Client: The target is ribosomal protein S3 from Sorangium, with this sequence: MSTRALLRVSLALLLATAGCDSAAEDDGSQPAPSASELPCETGEPMIRTDLFFGLDRFEEPPVTAEEWQDFVDTAVTPRFEDGLTQFDVDGQYLATTGELIHEDSRLIMLLHDGGQSASDAIDAIREEYKARFDQESVLRIDEPVCVDF

The starting minibinder is: MRAKYVAVVELRRSGHVHIFQADDLEALIEQAEDEVREELPGAEVYAYRDDDYAYRAFYYEDGEARARISVYDSEEVRQ

This is the structural model for those sequences.
């Protein structure tokens, strides 16, 4: 239900400029996307990275709102001061039986110029979350986008 | 366990984002479309599939994009 969008313009713009999207190249490792290859008709080329964090923990209570905010303040914000938006998200797995399995989740949306330094910082965030909260994975999706500020 | 497909649903009216994962692509698309239709029952839709997206759809009201579905093959995202 949260509508806390620190960068409302970028979300709306991303919907309007979806035709500029391209797949990330795969070099057999963890490729760093490059915004400079995006042909924008309007706006500035950037990379949007979505990170999805599950809150459930094995044999422990879920990650609390206070624990979550402390993680954001200490691990995310210092690495991405200008392009951070967060959302409460309902994560759902649709089993082949048709059963919908729910996990409360959080989304961090980052806008950045791309490159290996940004990619490494993003993966450091993911590794810190996994280590701090004993999680197996943090889903990462990178999308080249055109952004008007 | 890693599902074959991931769908990201962005709903502008409510500000909600939903993540669906499934092995069955068409069932996943149906679930994602149902989520959008709950918020935007009469919106016009433009949808397509290509090398970048297993499915992508934009929903419009009064010429403004109000929702987006993006479905990825899980080999194109990181866990």
């Amino acid at each position: 239900m949260s509508t806390r969008a620190l960068l409302r313009v970028s979300l709306a713009l991303l919907l309007a400029t979806a035709g500029c999207d391209s797949a990330a190249e795969d070099d057999g490792s963890q490729p760093a996307p490059s915004a400079s290859e995006l042909p924008c008709e309007t706006g500035e080329p950037m990379i949007r990275t979505d990170l999805f964090f599950g809150l459930d923990r094995f044999e422990e209570p879920p990650v609390t709102a206070e624990e979550w905010q402390d993680f954001v303040d200490t691990a995310v914000t210092p690495r991405f001061e200008d392009g951070l938006t967060q959302f409460d998200v309902d994560g759902q797995y649709l089993a082949t039986t048709g059963e919908l399995i729910h996990e409360d989740s959080r989304l961090i949306m980052l806008l950045h110029d791309g490159g290996q330094s940004a990619s490494d910082a993003i993966d450091a965030i993911r590794e810190e979350y996994k280590a701090r909260f004993d999680q197996e994975s943090v889903l990462r999706i990178d999308e080249p986008v055109c952004v008007d500020f | 366990m890693r599902a074959k497909y991931v769908a990201v649903v962005e709903l502008r009216r409510s500000g909600h984002v939903h993540i669906f994962q499934a092995d069955d692509l068409e069932a996943l698309i149906e679930q994602a479309e149902d989520e959008v239709r709950e918020e935007l029952p009469g919106a016009e839709v433009y949808a397509y599939r290509d090398d970048d997206y297993a499915y992508r759809a934009f929903y419009y009201e009064d010429g403004e994009a109000r929702a987006r579905i993006s479905v990825y093959d899980s080999e194109e995202v990181r866990q």

Consultant: All structures and binding effects here are inferred by computation rather than observed.

Client: What does Gln21Val do in the binder's second strand?

Consultant: Predicted affinity falls, so the starting design remains the reference, meaning the best design so far. Binder Gln21 forms backbone hydrogen bonds with target Gln92 and Leu94. Valine has the same backbone groups, but this variant cannot be placed reliably on the target, leaving the cause uncertain.

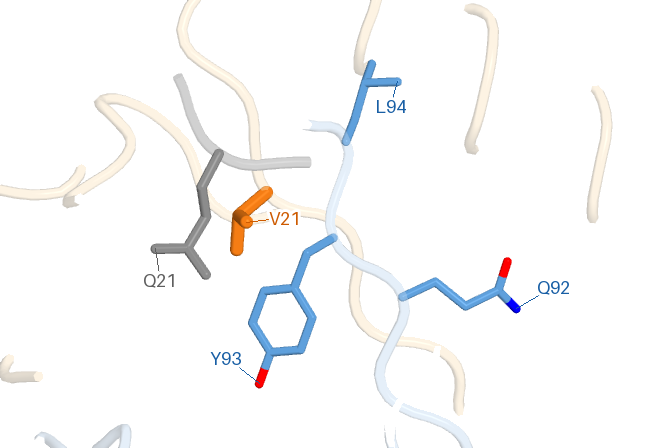
Gln21Val is shown with the old side chain in gray, the new one in orange, and target Gln92, Tyr93 and Leu94 in blue. Here and below, any dashes link polar atoms that lie close in one sampled model; the text goes by what most predictions agree on, which may be fewer bonds.

Client: What about His16Phe + Ala22Gln, in the same strand?

Consultant: Predicted affinity is about the same, and neither mutation is kept. Binder position 16 has no stable partner with either side chain, while Gln22 only grazes target Leu94, against which alanine sat closely. The binder shifts, gaining contact with target Val89 but losing it with Tyr93, changes that may cancel.

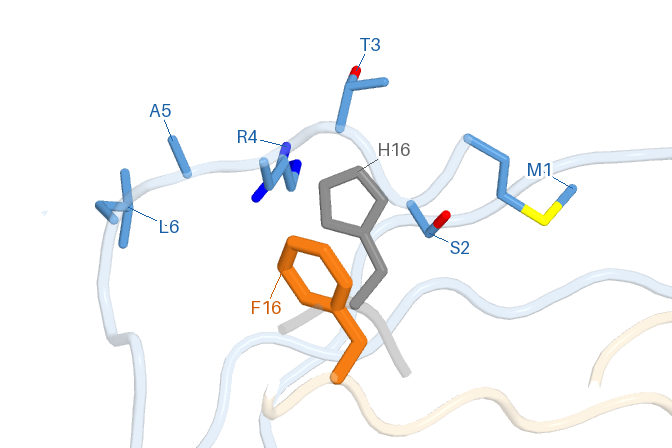
His16Phe is shown with target residues Met1 through Leu6.

Client: How does Tyr72Ile fare, in the fifth strand?

Consultant: It is expected to reduce affinity sharply and is dropped. Binder Tyr72 rests against target Ile141, and the shorter, branched isoleucine may be unable to replace that broad ring. This is tentative, because the variant has no dependable modelled pose.

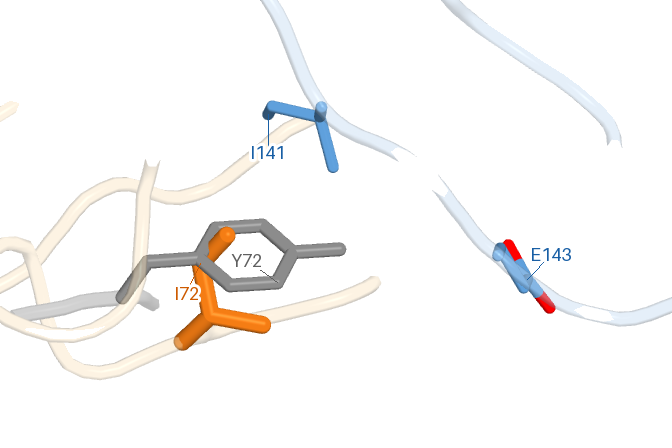
Tyr72Ile appears beside target Ile141 and Glu143.

Client: And Ser14Ile + Tyr72Phe?

Consultant: Predicted affinity falls, so the reference stands. Binder Phe72 still meets target Ile141 in a shifted pose, and loop position 14 makes no lasting contact before or after. Either the missing tyrosine hydroxyl or the more hydrophobic loop could be responsible; the contacts do not settle it.

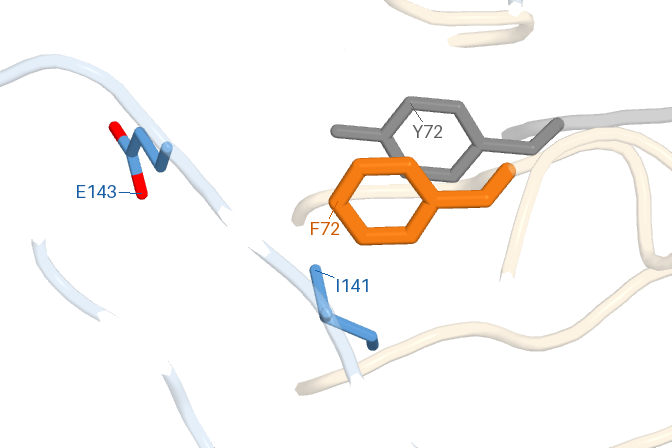
Tyr72Phe is drawn with target Ile141 and Glu143.

Client: What happens with His16Lys + Arg78Glu?

Consultant: Expected affinity hardly moves, and the pair is set aside. In the binder's tail, Glu78 replaces a like-charge pairing with target Arg140 by salt bridges to Arg126 and Arg140, keeping its backbone hydrogen bond to the latter. However, it also lies near the target's negative Asp123, which may offset the benefit. Binder Lys16 finds no steady partner.

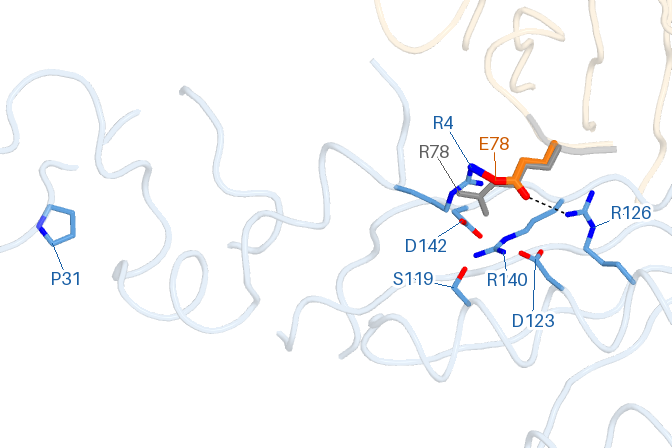
Arg78Glu is shown among target residues including Asp123, Arg126, Arg140 and Asp142.

Client: What is predicted for Glu10Asp, in the first strand?

Consultant: This mutation is expected to reduce affinity, so binder Glu10 stays. It forms a salt bridge with target Arg48. Aspartate keeps the charge but is one carbon shorter, so reach may matter, although the variant's placement is too uncertain to confirm a broken bridge.

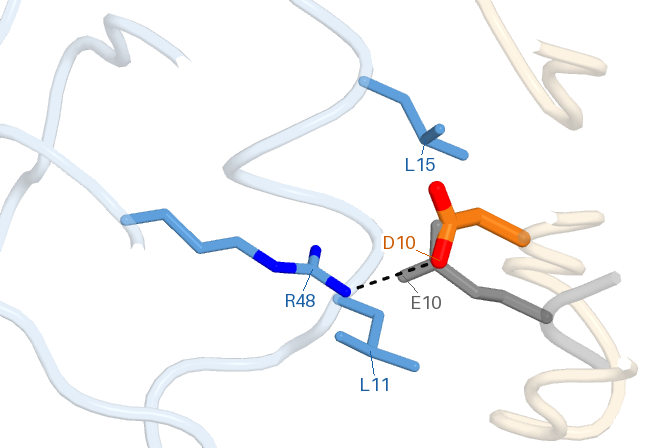
Glu10Asp appears with target Leu11, Leu15 and Arg48.

Client: How about Gly15Trp, in the second strand?

Consultant: Predicted affinity is essentially unchanged, as is the reference. Despite its bulk, tryptophan only brushes target Phe87, just as glycine does, and binder Gln79 slips off target Leu139 as the pose adjusts. A large hydrophobic ring probably offers little without a surface to bury itself against.

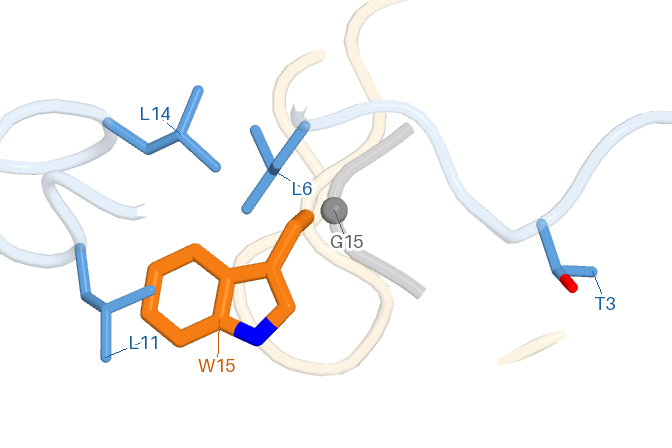
Gly15Trp is drawn with target Thr3, Leu6, Leu11 and Leu14.

Client: What does Ile19Leu do, further along that strand?

Consultant: Predicted affinity rises greatly, and this variant becomes the reference. Binder Leu19 preserves the packing against target Phe52 and the backbone hydrogen bonds to Asp90 and Gln92, and it also reaches target Leu139. With the accompanying shift, binder Val17 meets target Val89. Leucine is the same size as isoleucine but branches farther from the backbone, which seems to suit the shape of this hydrophobic patch.

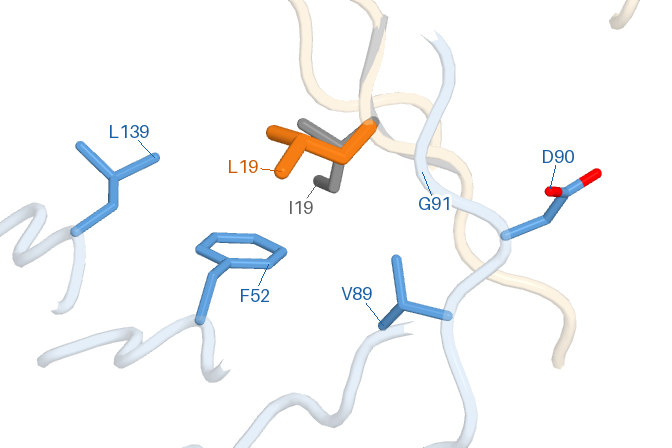
Ile19Leu is shown with target Phe52, Val89, Asp90, Gly91 and Leu139.

Client: On that background, what about Leu11Phe + Val77Gly?

Consultant: A large fall in affinity is predicted, and both are discarded. Binder Val77 holds the tail against target Leu139 and Ile141, whereas glycine has no side chain to do so. The neighboring backbone hydrogen bond from binder Arg78 to target Arg140 also disappears. A loosened tail is a plausible cause, but binder Phe11, which has no steady target contact, could also disturb the first strand.

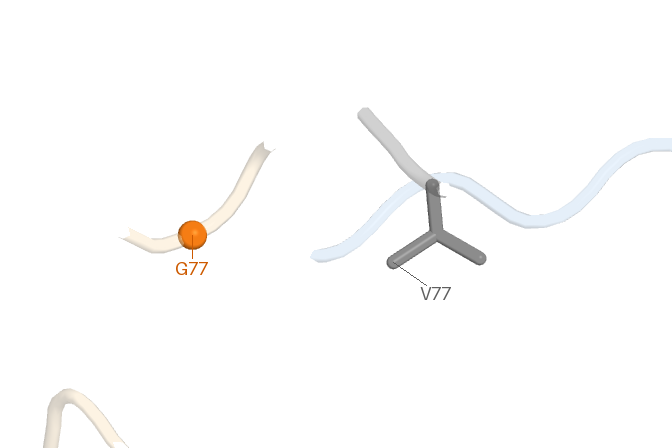
Val77Gly is shown with the old binder laid onto the new pose and no target residue near enough to draw.

Client: How does Leu19Met + Gln21Met compare?

Consultant: It is expected to reduce affinity and is not carried forward. Binder Met19 still touches target Phe52 but gives up Leu139 and the backbone hydrogen bond to Asp90. Binder Met21 retains its backbone pairing and adds packing against target Tyr93. The losses suggest that flexible methionine fits position 19 less well than leucine, though the two effects cannot be separated.

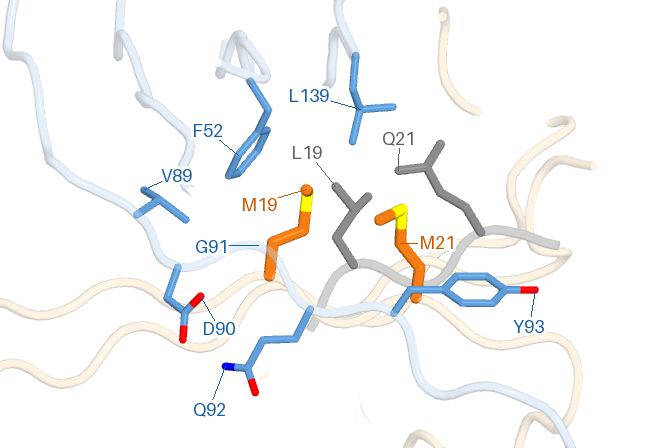
Leu19Met + Gln21Met appears with target residues including Phe52, Asp90, Gln92, Tyr93 and Leu139.

Client: And Phe20Ile + Gln31Leu?

Consultant: This pair is expected to enhance affinity, and it joins Leu19 in the new reference. Binder Ile20 lies against target Gln92, and Leu31, in the helix, against target Leu100, as their predecessors did. The pose shifts, and binder His18 gains a hydrogen bond to target Gln92. Isoleucine generally favors strands, and leucine is a more hydrophobic partner for Leu100 than glutamine, so either mutation or both may help.

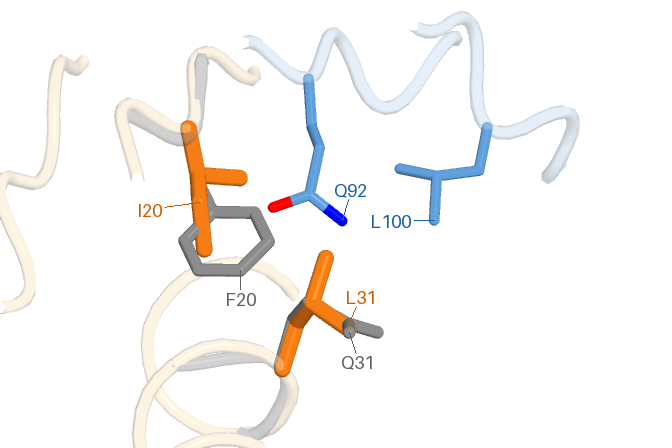
Phe20Ile + Gln31Leu is shown with target Gln92 and Leu100, the old binder overlaid on the new pose.

Client: What comes of Asp51Glu?

Consultant: Predicted affinity stays level, so aspartate is retained. This binder loop position has no persistent target contact with either acid. A new contact between binder Glu10 and target Leu11 brings no evident benefit.

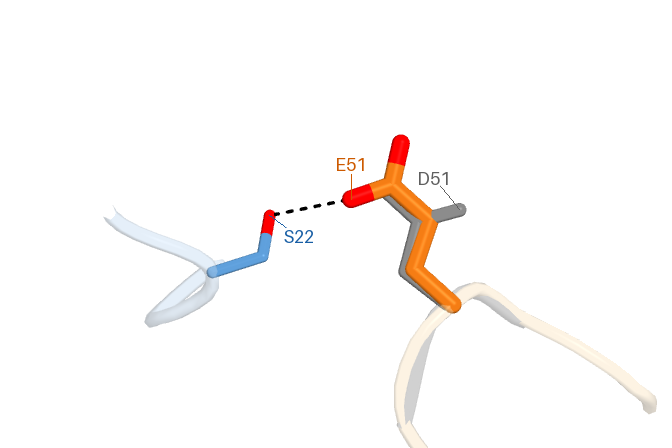
Asp51Glu appears with target Ser22, the old binder superimposed on the new pose.

Client: What about Arg78Asp?

Consultant: No appreciable change in affinity is expected, and the reference holds. Here binder Arg78 forms a salt bridge with target Asp142 but sits near the positive Arg140. Aspartate instead bridges to target Arg126 but sits near the negative Asp123. Each charge thus meets both attraction and repulsion, while the backbone hydrogen bond to target Arg140 persists, which may explain the tie.

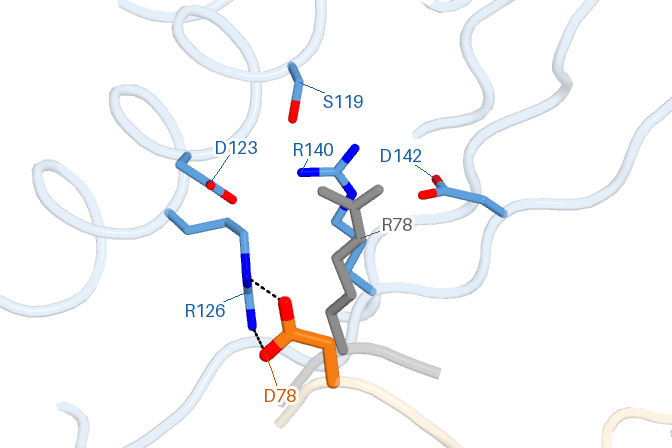
Arg78Asp is drawn with target Ser119, Asp123, Arg126, Arg140 and Asp142.

Client: How does Leu19Ile + Ala27Arg fare?

Consultant: Predicted affinity falls, and neither is adopted. Binder Ile19 touches target Phe52 and Val89 but no longer reaches Leu139. In the helix, binder Arg27 makes fuller contact with target Leu94 than alanine did. Since Ile19Leu alone was favorable, reversing it is the likelier cause, although the arginine's own effect is unknown.

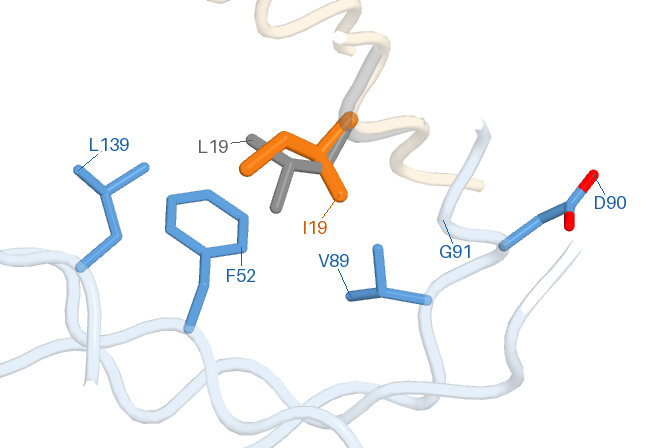
Leu19Ile is shown with target residues including Phe52, Val89 and Leu139, the old binder laid onto the new pose.

Client: What is the effect of Arg12Tyr?

Consultant: Modelled affinity is much the same, so the mutation is left out. Neither side chain at this binder loop position engages the target consistently. The hydrogen bond from binder His18 to target Gln92 is lost as the pose moves, suggesting that it is not decisive alone.

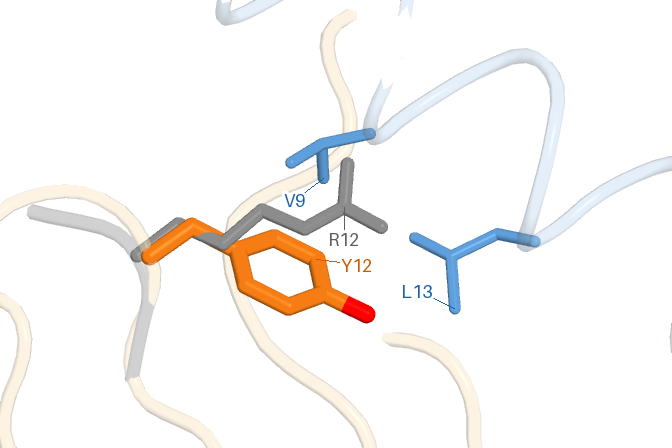
Arg12Tyr appears with target Val9 and Leu13, the old binder overlaid on the new pose.

Client: And Ile20Tyr?

Consultant: Predicted affinity falls steeply, so Ile20 stays. Tyrosine still lies against target Gln92, but the binder shifts. Its Val17 loses both packing against target Phe87 and a backbone hydrogen bond to Asp90, and its His18 loses the bond to target Gln92. The larger side chain may push this stretch of the strand out of alignment.

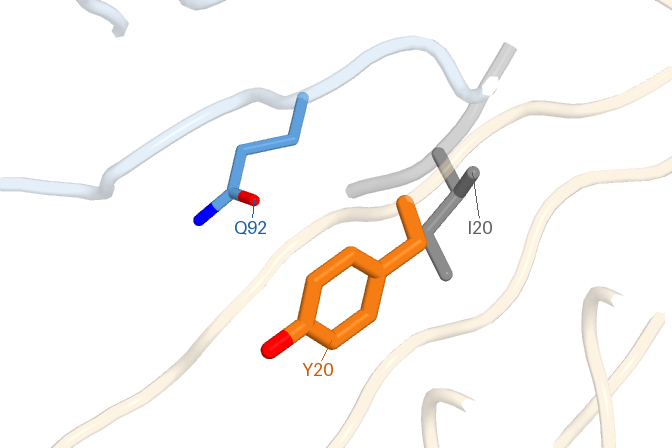
Ile20Tyr is drawn beside target Gln92.

Client: Which design is best overall?

Consultant: The one carrying Ile19Leu + Phe20Ile + Gln31Leu, with a confidently modelled interface and predicted affinity far above that of the start: MRAKYVAVVELRRSGHVHLIQADDLEALIELAEDEVREELPGAEVYAYRDDDYAYRAFYYEDGEARARISVYDSEEVRQ

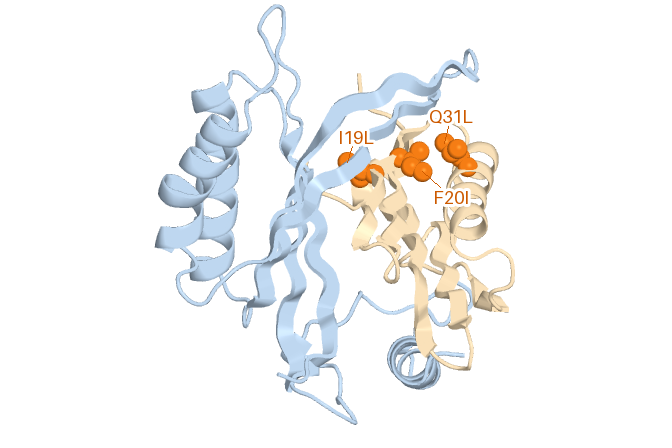
The whole final complex shows the target in pale blue and the binder in pale orange, with Ile19Leu + Phe20Ile + Gln31Leu as orange spheres.

Client: So what does this target want from a binder?

Consultant: The predictions favor a strand whose backbone, at binder positions 17, 19 and 21, pairs with target Asp90, Gln92 and Leu94. The clearest preference is leucine at 19, spanning target Phe52 and Leu139, alongside the binder's hydrophobic Val17. Glutamine is preferred to valine at 21, and Ile20 and Leu31 are favored as a pair. Around that strand, they favor binder Tyr72 against target Ile141, binder Glu10 reaching target Arg48, and probably a hydrophobic tail anchor such as Val77.

They argue against tyrosine at 20, isoleucine at 19 or 72, and a shorter acid at 10. Methionine at 19 and glycine at 77 are also suspect, though each appears only with a second mutation. Little predicted affinity is gained by reversing the charge at 78, or from the substitutions tried at the loosely engaged positions 12, 15, 16 and 51.